# Side-chain requirements of an antibody Fv against a Pantoea DUF2541 protein

An arginine on one strand of the target, a DUF2541 family protein from Pantoea, meets both chains of the starting antibody Fv. Around it lie exposed backbone, several leucines, a loop proline and charged residues of both signs.

Target sequence: MLKKIILITSLIGLSAPAFAATQCGPFNLRTDKSGWFSVNGERAKTQKITFSKEKGDYANATVKLLVKNSKAPGMVDMELTNLEGKGLLRAQIVRTSQSQIRIRGLYDCEPAK

Starting Fv: VH: QVQLQESGPGLVKPSETLSLTCTVSGFSMDLYGFHWVRQAPGKGLEWLGVIADTGTSDYNTPFTSRLTISVDTSKNQFSLKLSSVTAADTAVYYCARSKSGAFDHWGQGTLVTVSS VL: EIVLTQSPDFQSVTPKEKVTITCRASQSVHKFLHWYQQKPDQSPKLLIKHASQSVSGIPSRFSGSGSGTDFTLTINSLEAEDAATYYCQQSFVLPHTFGQGTKLEIK

A model of the two together, with the target as the first chain:
């Protein structure tokens, strides 16, 4: 049971809470059990997560997301930076032309629910 | 005591670069927004830009070609450089910290006059 | 960018009266709207955050309400020391923007 042993040691060593639901301005961020992000109920198209300490330590991580805009056509680029449980989210609309209005935001994050 | 204090020359010649430093104390700069806001004599407040401790920055649209905001967390400082100044850039310049989007702490402000 | 329009631009008021100042956003800012007081030759001071949340050290006569596009700052019983200019500010999107200000003077 190599797969089971690896899974047990990883899960036991990382049975810290999953990414707690987080509110960053107008954006609610949460993950499913596999660690895949959703933003306001929209599952991210891509994600890249870098942990600055232990793997699975979301209190010390950078999360880059590309997610469908729930209020308009197009995608939103997001970068969540967490340090010691304090988070900052940068978000901007992915523009397809120079004439498209640039919409962007920077938000402090707080625990949700 | 959270404190922010602006410093720099109070007089700048037209076409030159306005340079200011904000020194912060009483808190760690980690994951706050640090802002520059100005106010021309007798006028309202004008947001210039923000920088995070990570170096991520954003500027108000009219200033994108002339404004640079920088941060040095090892010195507890962030700075403003505004190039090619004119008399229209005469204002009181404030540095401020944001928490949850609100500017909860401000420097005292420093008057910068652009004149020959 | 989101334009914030305050009303009135100026108001002369009598102490002890209730004063209301409005801020209208050109598009929804949800609750990411904050109020500041600025007395002559002073830095702005945060009064209300997130539309209606109190700030430590601010007298309870100051309150805020609203969400979306329409916001109100209320001073329930005006004191002479409340003569100042008041600004709203949104933090929903960059660039952050301020209202044009509302100046209160004492009659």
């Amino acid at each position: 049971m190599l797969k089971k042993i690896i899974l047990i040691t990883s899960l036991i060593g990382l049975s810290a809470p999953a990414f707690a639901a987080t509110q960053c301005g107008p954006f609610n961020l949460r993950t499913d059990k596999s660690g895949w992000f959703s933003v306001n109920g929209e599952r991210a198209k891509t994600q890249k997560i870098t942990f600055s300490k232990e793997k699975g330590d979301y209190a010390n991580a950078t999360v880059k997301l590309l997610v469908k805009n729930s209020k308009a056509p197009g995608m939103v680029d997001m970068e969540l930076t967490n340090l010691e449980g304090k988070g900052l989210l940068r978000a901007q609309i992915v523009r397809t032309s120079q004439s498209q209005i640039r919409i962007r935001g920077l938000y402090d994050c707080e625990p949700a629910k | 005591q959270v404190q922010l204090q602006e410093s720099g020359p109070g007089l700048v010649k037209p076409s030159e670069t306005l340079s200011l430093t904000c020194t912060v104390s009483g808190f760690s700069m980690d994951l706050y927004g640090f802002h520059w806001v100005r106010q021309a004599p007798g006028k309202g407040l004008e947001w210039l830009g923000v920088i995070a401790d990570t170096g991520t920055s954003d500027y108000n649209t009219p200033f994108t070609s002339r404004l640079t905001i920088s941060v040095d967390t090892s010195k507890n400082q962030f700075s403003l450089k505004l190039s090619s100044v004119t008399a229209a850039d005469t204002a009181v310049y404030y540095c401020a910290r944001s928490k949850s989007g609100a500017f909860d702490h401000w420097g005292q402000g420093t008057l910068v006059t652009v004149s020959s | 960018e989101i334009v914030l329009t305050q009303s009135p631009d100026f108001q002369s008021v009598t102490p002890k009266e209730k004063v209301t100042i409005t801020c209208r956003a050109s598009q929804s800012v949800h609750k990411f709207l904050h109020w500041y007081q600025q007395k002559p030759d002073q830095s702005p001071k945060l009064l209300i955050k997130h539309a209606s949340q109190s700030v430590s050290g601010i007298p309870s006569r100051f309150s805020g309400s609203g969400s979306g596009t329409d916001f109100t700052l209320t001073i329930n019983s005006l004191e002479a020391e409340d003569a100042a200019t008041y600004y709203c500010q949104q933090s929903f999107v960059l660039p952050h923007t301020f209202g044009q200000g509302t100046k209160l003077e004492i009659k």

All structures and changes in binding are computed, and none has been checked by experiment. Residues are numbered sequentially along each chain, not by an antibody scheme.

The arginine, target R104, forms a salt bridge with heavy D58 and backbone hydrogen bonds with heavy Y59 and light L94. Each variant is compared with the parent sequence, meaning the best design up to that point.

## 1. Heavy S100R

Heavy S100R makes predicted binding stronger. In CDR-H3, the serine has a backbone hydrogen bond to target D108 and a hydrogen bond to target E110. Arginine keeps the backbone bond, lies against E110 and forms salt bridges with both acids. A long, positive side chain appears to suit this acidic patch, and the mutation is carried forward.

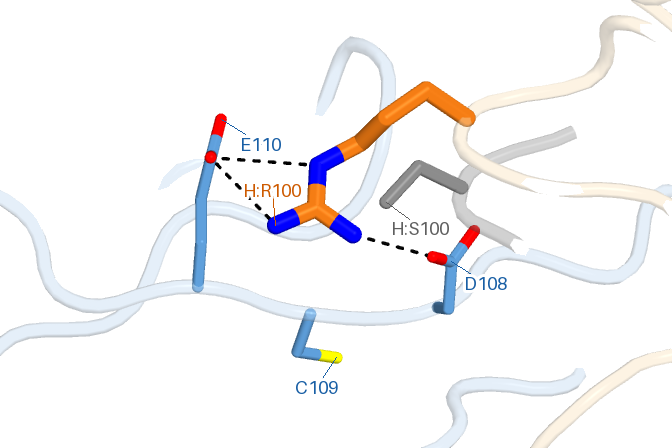
Heavy S100R beside target D108, C109 and E110, with the old side chain gray, the new one orange and target residues blue. These views use one predicted model apiece and draw its polar contacts as dashes; the description keeps to bonds found in a majority of the models.

## 2. Heavy L31G/K99G with light F92Y

Heavy L31G/K99G with light F92Y is far inferior by the score. In the parent sequence, heavy L31 rests on target L83, K86, G87 and L88, heavy K99 grazes target D108, and light F92 covers target P26. The variant cannot be placed reliably on the target. The glycines remove side chains and may loosen two loops, but no single mutation can be blamed.

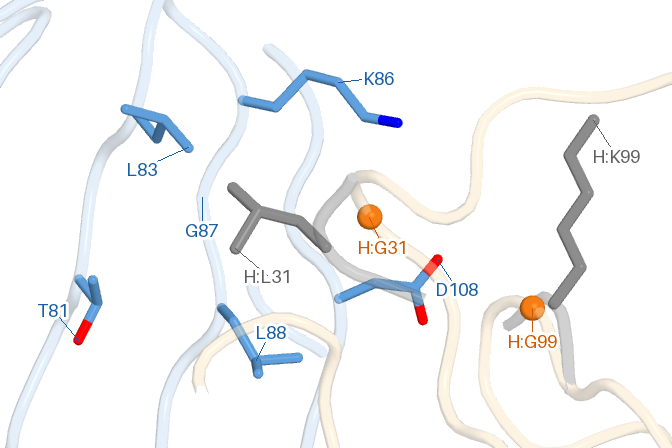
Heavy L31G/K99G, overlaid on the parent pose, with target T81, L83, K86, G87, L88 and D108.

## 3. Heavy L31D

With heavy L31D alone, predicted binding is much weaker. A short, charged side chain replaces the CDR-H1 leucine that lies against target L83, K86, G87 and L88. Lost packing may matter in this parent sequence, but without a dependable model of the complex, what the aspartate does is unknown.

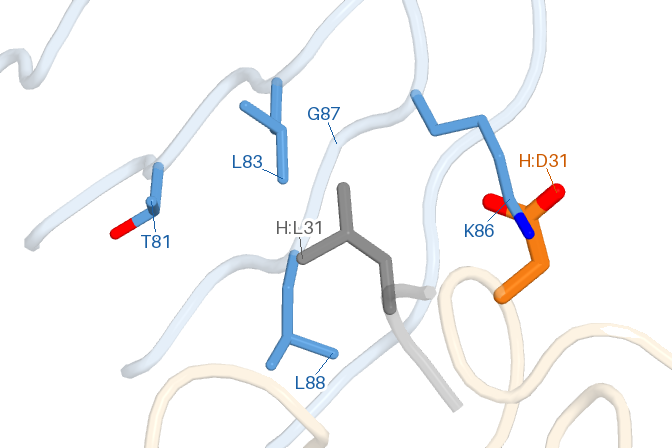
Heavy L31D, overlaid on the parent pose, with target T81, L83, K86, G87 and L88.

## 4. Heavy D30S

The predicted effect of heavy D30S is negative. The CDR-H1 aspartate has a backbone hydrogen bond to target K86, whereas serine only brushes that lysine. Giving up both the bond and a negative charge, with nothing gained in exchange, plausibly accounts for the decline here.

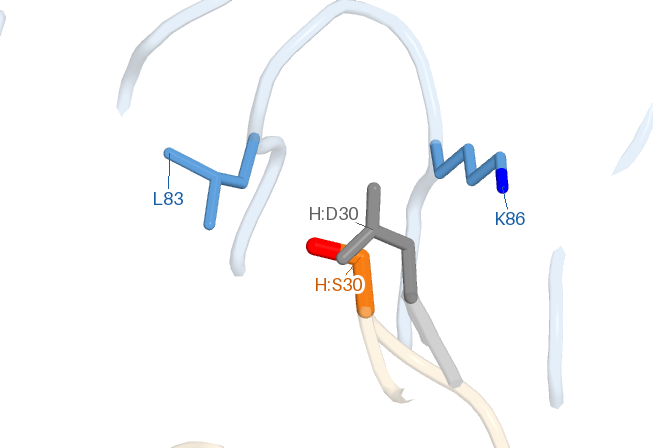
Heavy D30S beside target L83 and K86.

## 5. Light H30E

Light H30E is superior by the score. The histidine in CDR-L1 has no lasting contact with the target, but glutamate forms a salt bridge with target K71. The gain probably comes from bringing this loop lysine into the interface. Light H30E joins heavy S100R in the parent sequence.

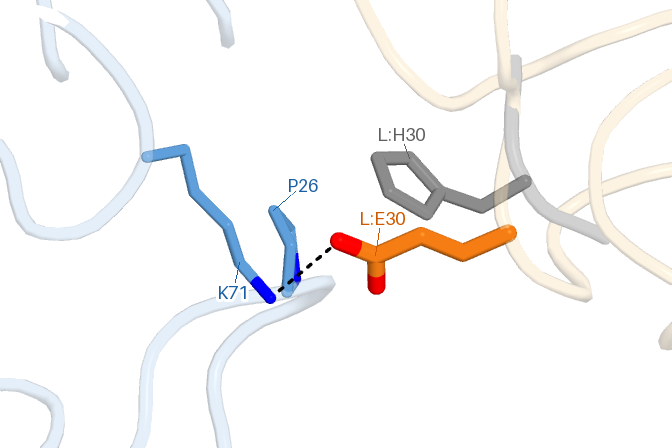
Light H30E beside target P26 and K71.

## 6. Light F92N

Light F92N has a large negative predicted effect. The CDR-L3 phenylalanine sits against target P26 and makes a backbone hydrogen bond to target Y107, while the asparagine variant yields no trustworthy pose. Aromatic rings stack well on proline, and a small polar amide is probably a poor substitute.

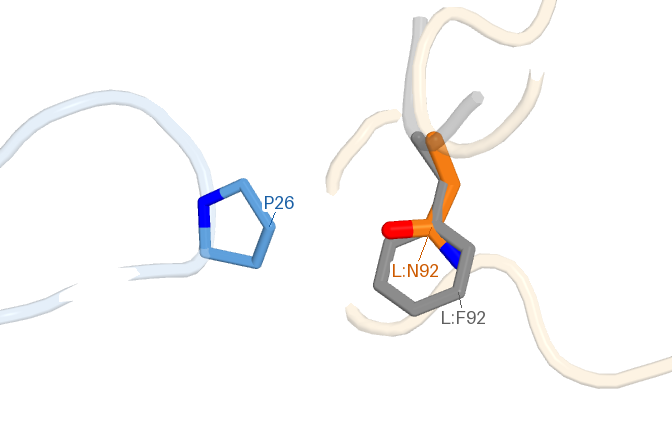
Light F92N, overlaid on the parent pose, with target P26.

## 7. Heavy G101S

Heavy G101S gives weaker predicted binding. The CDR-H3 glycine scarcely reaches target D108. Serine makes a backbone hydrogen bond to it, and heavy L31 gains contact with target T81. These additions do not explain the loss, although the loop may prefer the backbone geometry that glycine allows.

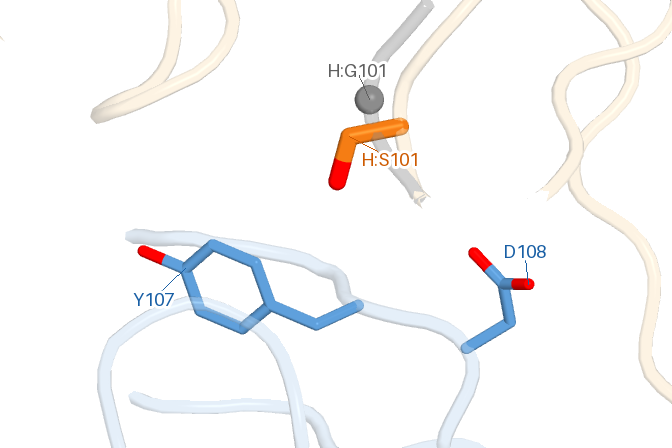
Heavy G101S beside target Y107 and D108.

## 8. Light L94I

Light L94I is markedly inferior by the score. At this CDR-L3 position, both residues hydrogen-bond backbone to backbone with target R104 and lie against target R104 and G105. The variant even adds a salt bridge between heavy D58 and target R90, so the contacts leave the result unexplained. Isoleucine branches closer to the main chain and might strain the backbone pairing.

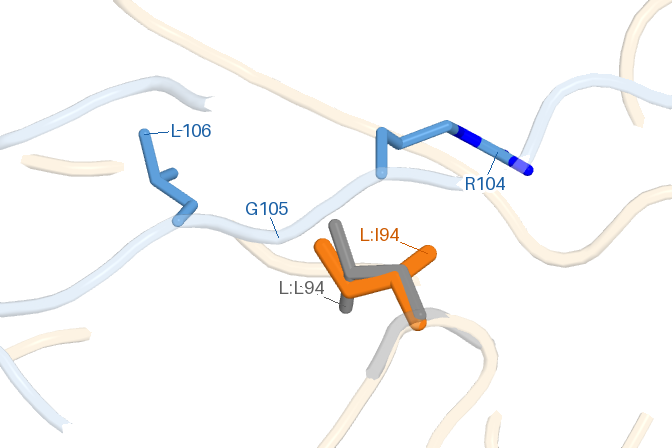
Light L94I beside target R104, G105 and L106.

## 9. Heavy D30S/L31D with light F92T

When heavy D30S/L31D is combined with light F92T, predicted binding is much weaker. The mutations alter the heavy residues around target K86 and remove the light-chain ring on target P26, and no reliable complex emerges. Each position has already given a loss when mutated alone, but their shares here cannot be separated.

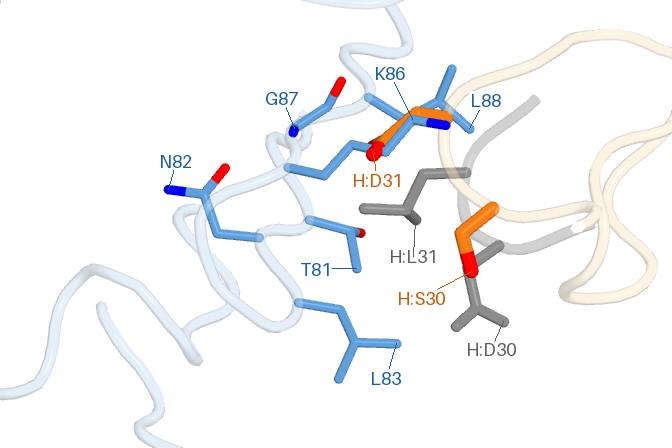
Heavy D30S/L31D, overlaid on the parent pose, with target T81, N82, L83, K86, G87 and L88.

## 10. Heavy R100K/G101K with light E30F

For heavy R100K/G101K with light E30F, the predicted effect is strongly negative. The parent sequence has salt bridges from heavy R100 to target E110 and from light E30 to target K71, while the variant's placement is uncertain. Phenylalanine cannot keep the K71 bridge, and lysine at heavy 101 may crowd CDR-H3, but neither mutation is tested alone.

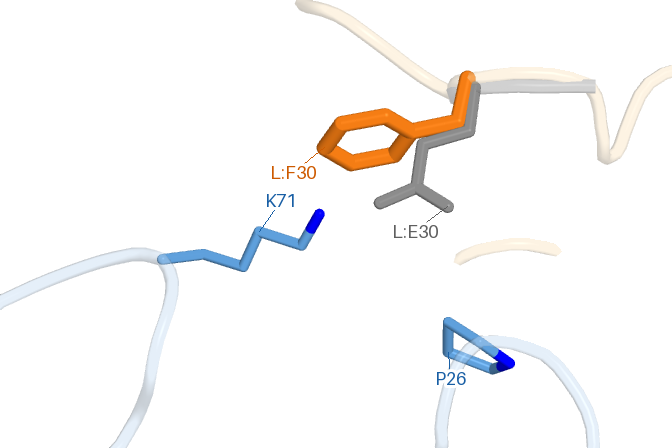
Light E30F, overlaid on the parent pose, with target P26 and K71.

## 11. Heavy R100S

The reversion heavy R100S leaves predicted binding weaker. Serine retains the backbone hydrogen bond to target D108 but loses arginine's packing and salt bridge with target E110. This suggests that the arginine side chain contributes in this background, and it stays in the parent sequence.

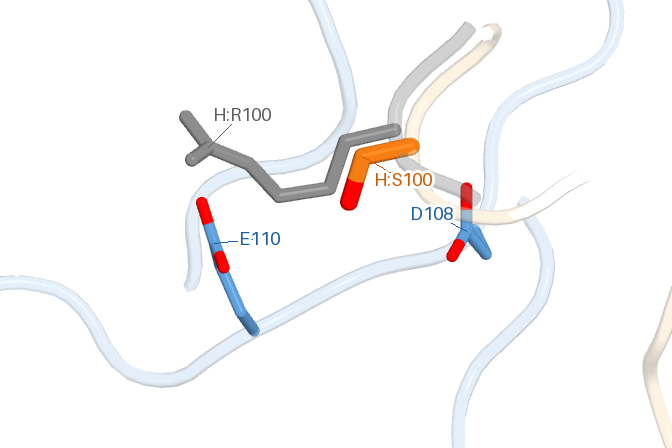
Heavy R100S beside target D108 and E110.

## 12. Light F32H

Light F32H proves far inferior by the score. The CDR-L1 phenylalanine lies over target G25 and P26, and with histidine no pose can be assigned with confidence. Histidine is also aromatic but is smaller and more polar, so this target loop seems to prefer a broad hydrophobic face.

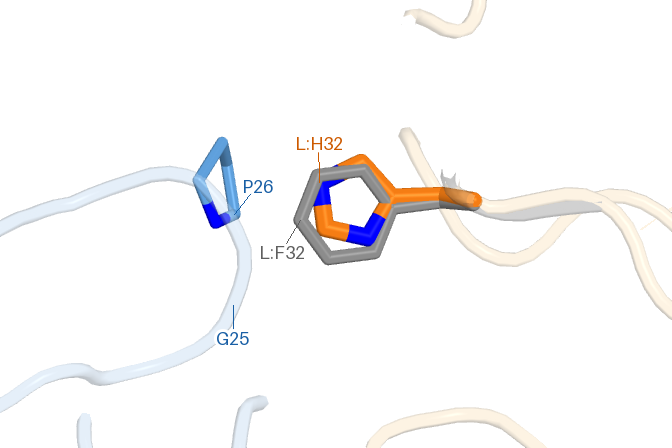
Light F32H, overlaid on the parent pose, with target G25 and P26.

## 13. Heavy K99Y

Heavy K99Y has a negative predicted effect. Both CDR-H3 residues make only marginal contact with target D108, but in the variant heavy V50 no longer meets target L106. The bulky ring may shift the fit indirectly, or the positive charge may be missed near the acidic patch.

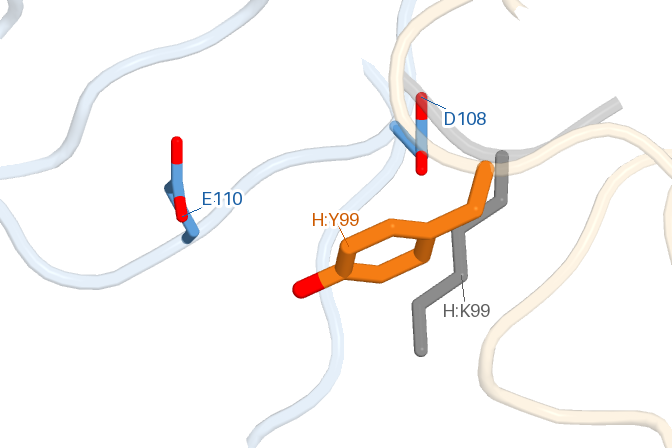
Heavy K99Y beside target D108 and E110.

## 14. Heavy L31D

Heavy L31D, made in the current parent sequence, gives stronger predicted binding and is retained. Leucine's packing against target L83, K86, G87 and L88 gives way to a salt bridge with K86. Heavy T56 in CDR-H2 gains contact with target L88 and L106, while heavy V50 leaves L106, which suggests a small resettling of the heavy chain.

The same mutation is far inferior in variant 3, whose parent sequence differs only in lacking light H30E. The bridge to target K71 might steady the complex enough to permit the exchange, but the contacts do not establish why the outcome reverses.

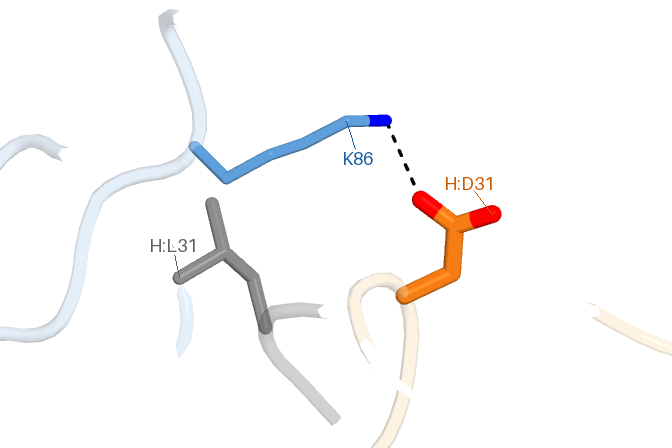
Heavy L31D beside target K86, with the previous binder overlaid on the new pose.

## 15. Heavy D30S/G33L/D53S

Heavy D30S/G33L/D53S is superior by the score and becomes the parent sequence. Heavy S30 hydrogen-bonds to target K86, which the aspartate by now only skims. Heavy L33 in CDR-H1 reaches target L88 and D108, where glycine has no stable contact. Heavy 53 stays clear of the target with either residue, although neighbouring A52 now meets target L88.

Better filling around L88 is a plausible cause, but the credit belongs to the set. D30S is unfavorable alone in variant 4, and whether it helps or is merely tolerated here is unresolved.

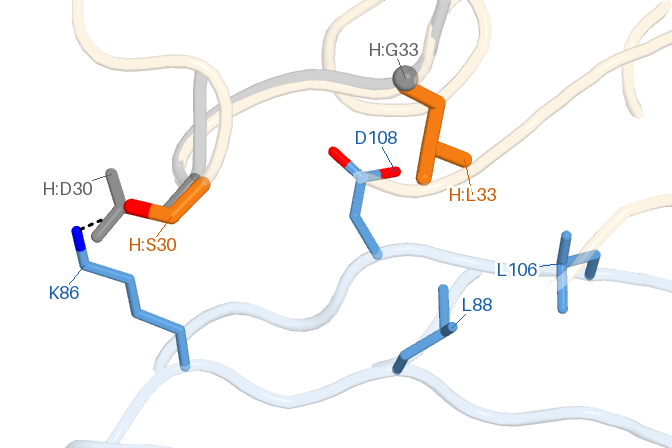
Heavy D30S/G33L beside target K86, L88, L106 and D108.

## 16. Heavy F34L/R100S/F103M

With heavy F34L/R100S/F103M, predicted binding is essentially unchanged, and the parent sequence stands. Heavy 34 and 103 have no persistent target contact before or after. Heavy S100 keeps the backbone bond to target D108 and replaces arginine's salt bridge and packing at target E110 with a hydrogen bond, while heavy L33 loses target L88. Given the loss in variant 11, the hydrogen bond, the accompanying mutations or the newer background may compensate for R100S.

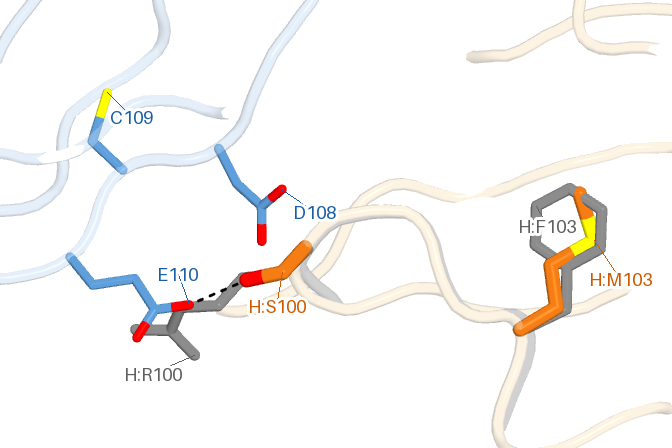
Heavy R100S/F103M with target D108, C109 and E110.

## The final design and what the target favors

The best design overall is variant 15, which carries heavy D30S/L31D/G33L/D53S/S100R and light H30E. Its predicted binding is much stronger than that of the starting Fv, and its interface is modelled with confidence.

Final Fv: VH: QVQLQESGPGLVKPSETLSLTCTVSGFSMSDYLFHWVRQAPGKGLEWLGVIASTGTSDYNTPFTSRLTISVDTSKNQFSLKLSSVTAADTAVYYCARSKRGAFDHWGQGTLVTVSS VL: EIVLTQSPDFQSVTPKEKVTITCRASQSVEKFLHWYQQKPDQSPKLLIKHASQSVSGIPSRFSGSGSGTDFTLTINSLEAEDAATYYCQQSFVLPHTFGQGTKLEIK

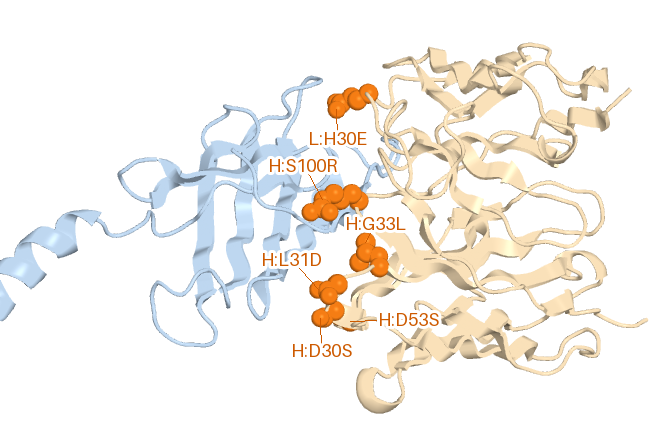
The whole final complex, with the target pale blue, the binder pale orange and side chains that differ from the start as orange spheres.

The predictions favor phenylalanines at light 32 and 92 against target P26, and leucine at light 94 along target R104 and G105. On the heavy side, L33, A52 and T56 cover target L88 in the final model, with T56 also reaching target L106, although their separate contributions are untested.

Around this packing, the predictions favor complementary charges: light E30 for target K71, heavy R100 for target E110, and heavy D31 for target K86. Heavy D58, which is never varied, pairs with target R102 and R104. Two of these preferences depend on context, since heavy D31 helps only in a background containing light E30, and heavy R100 is dispensable in one combination.

The predictions disfavor smaller polar residues in place of the light-chain rings, isoleucine at light 94, tyrosine at heavy 99 and the tested replacements of heavy G101. A similar side chain or an added contact does not by itself ensure stronger predicted binding, so each mutation is best judged in the sequence that will carry it.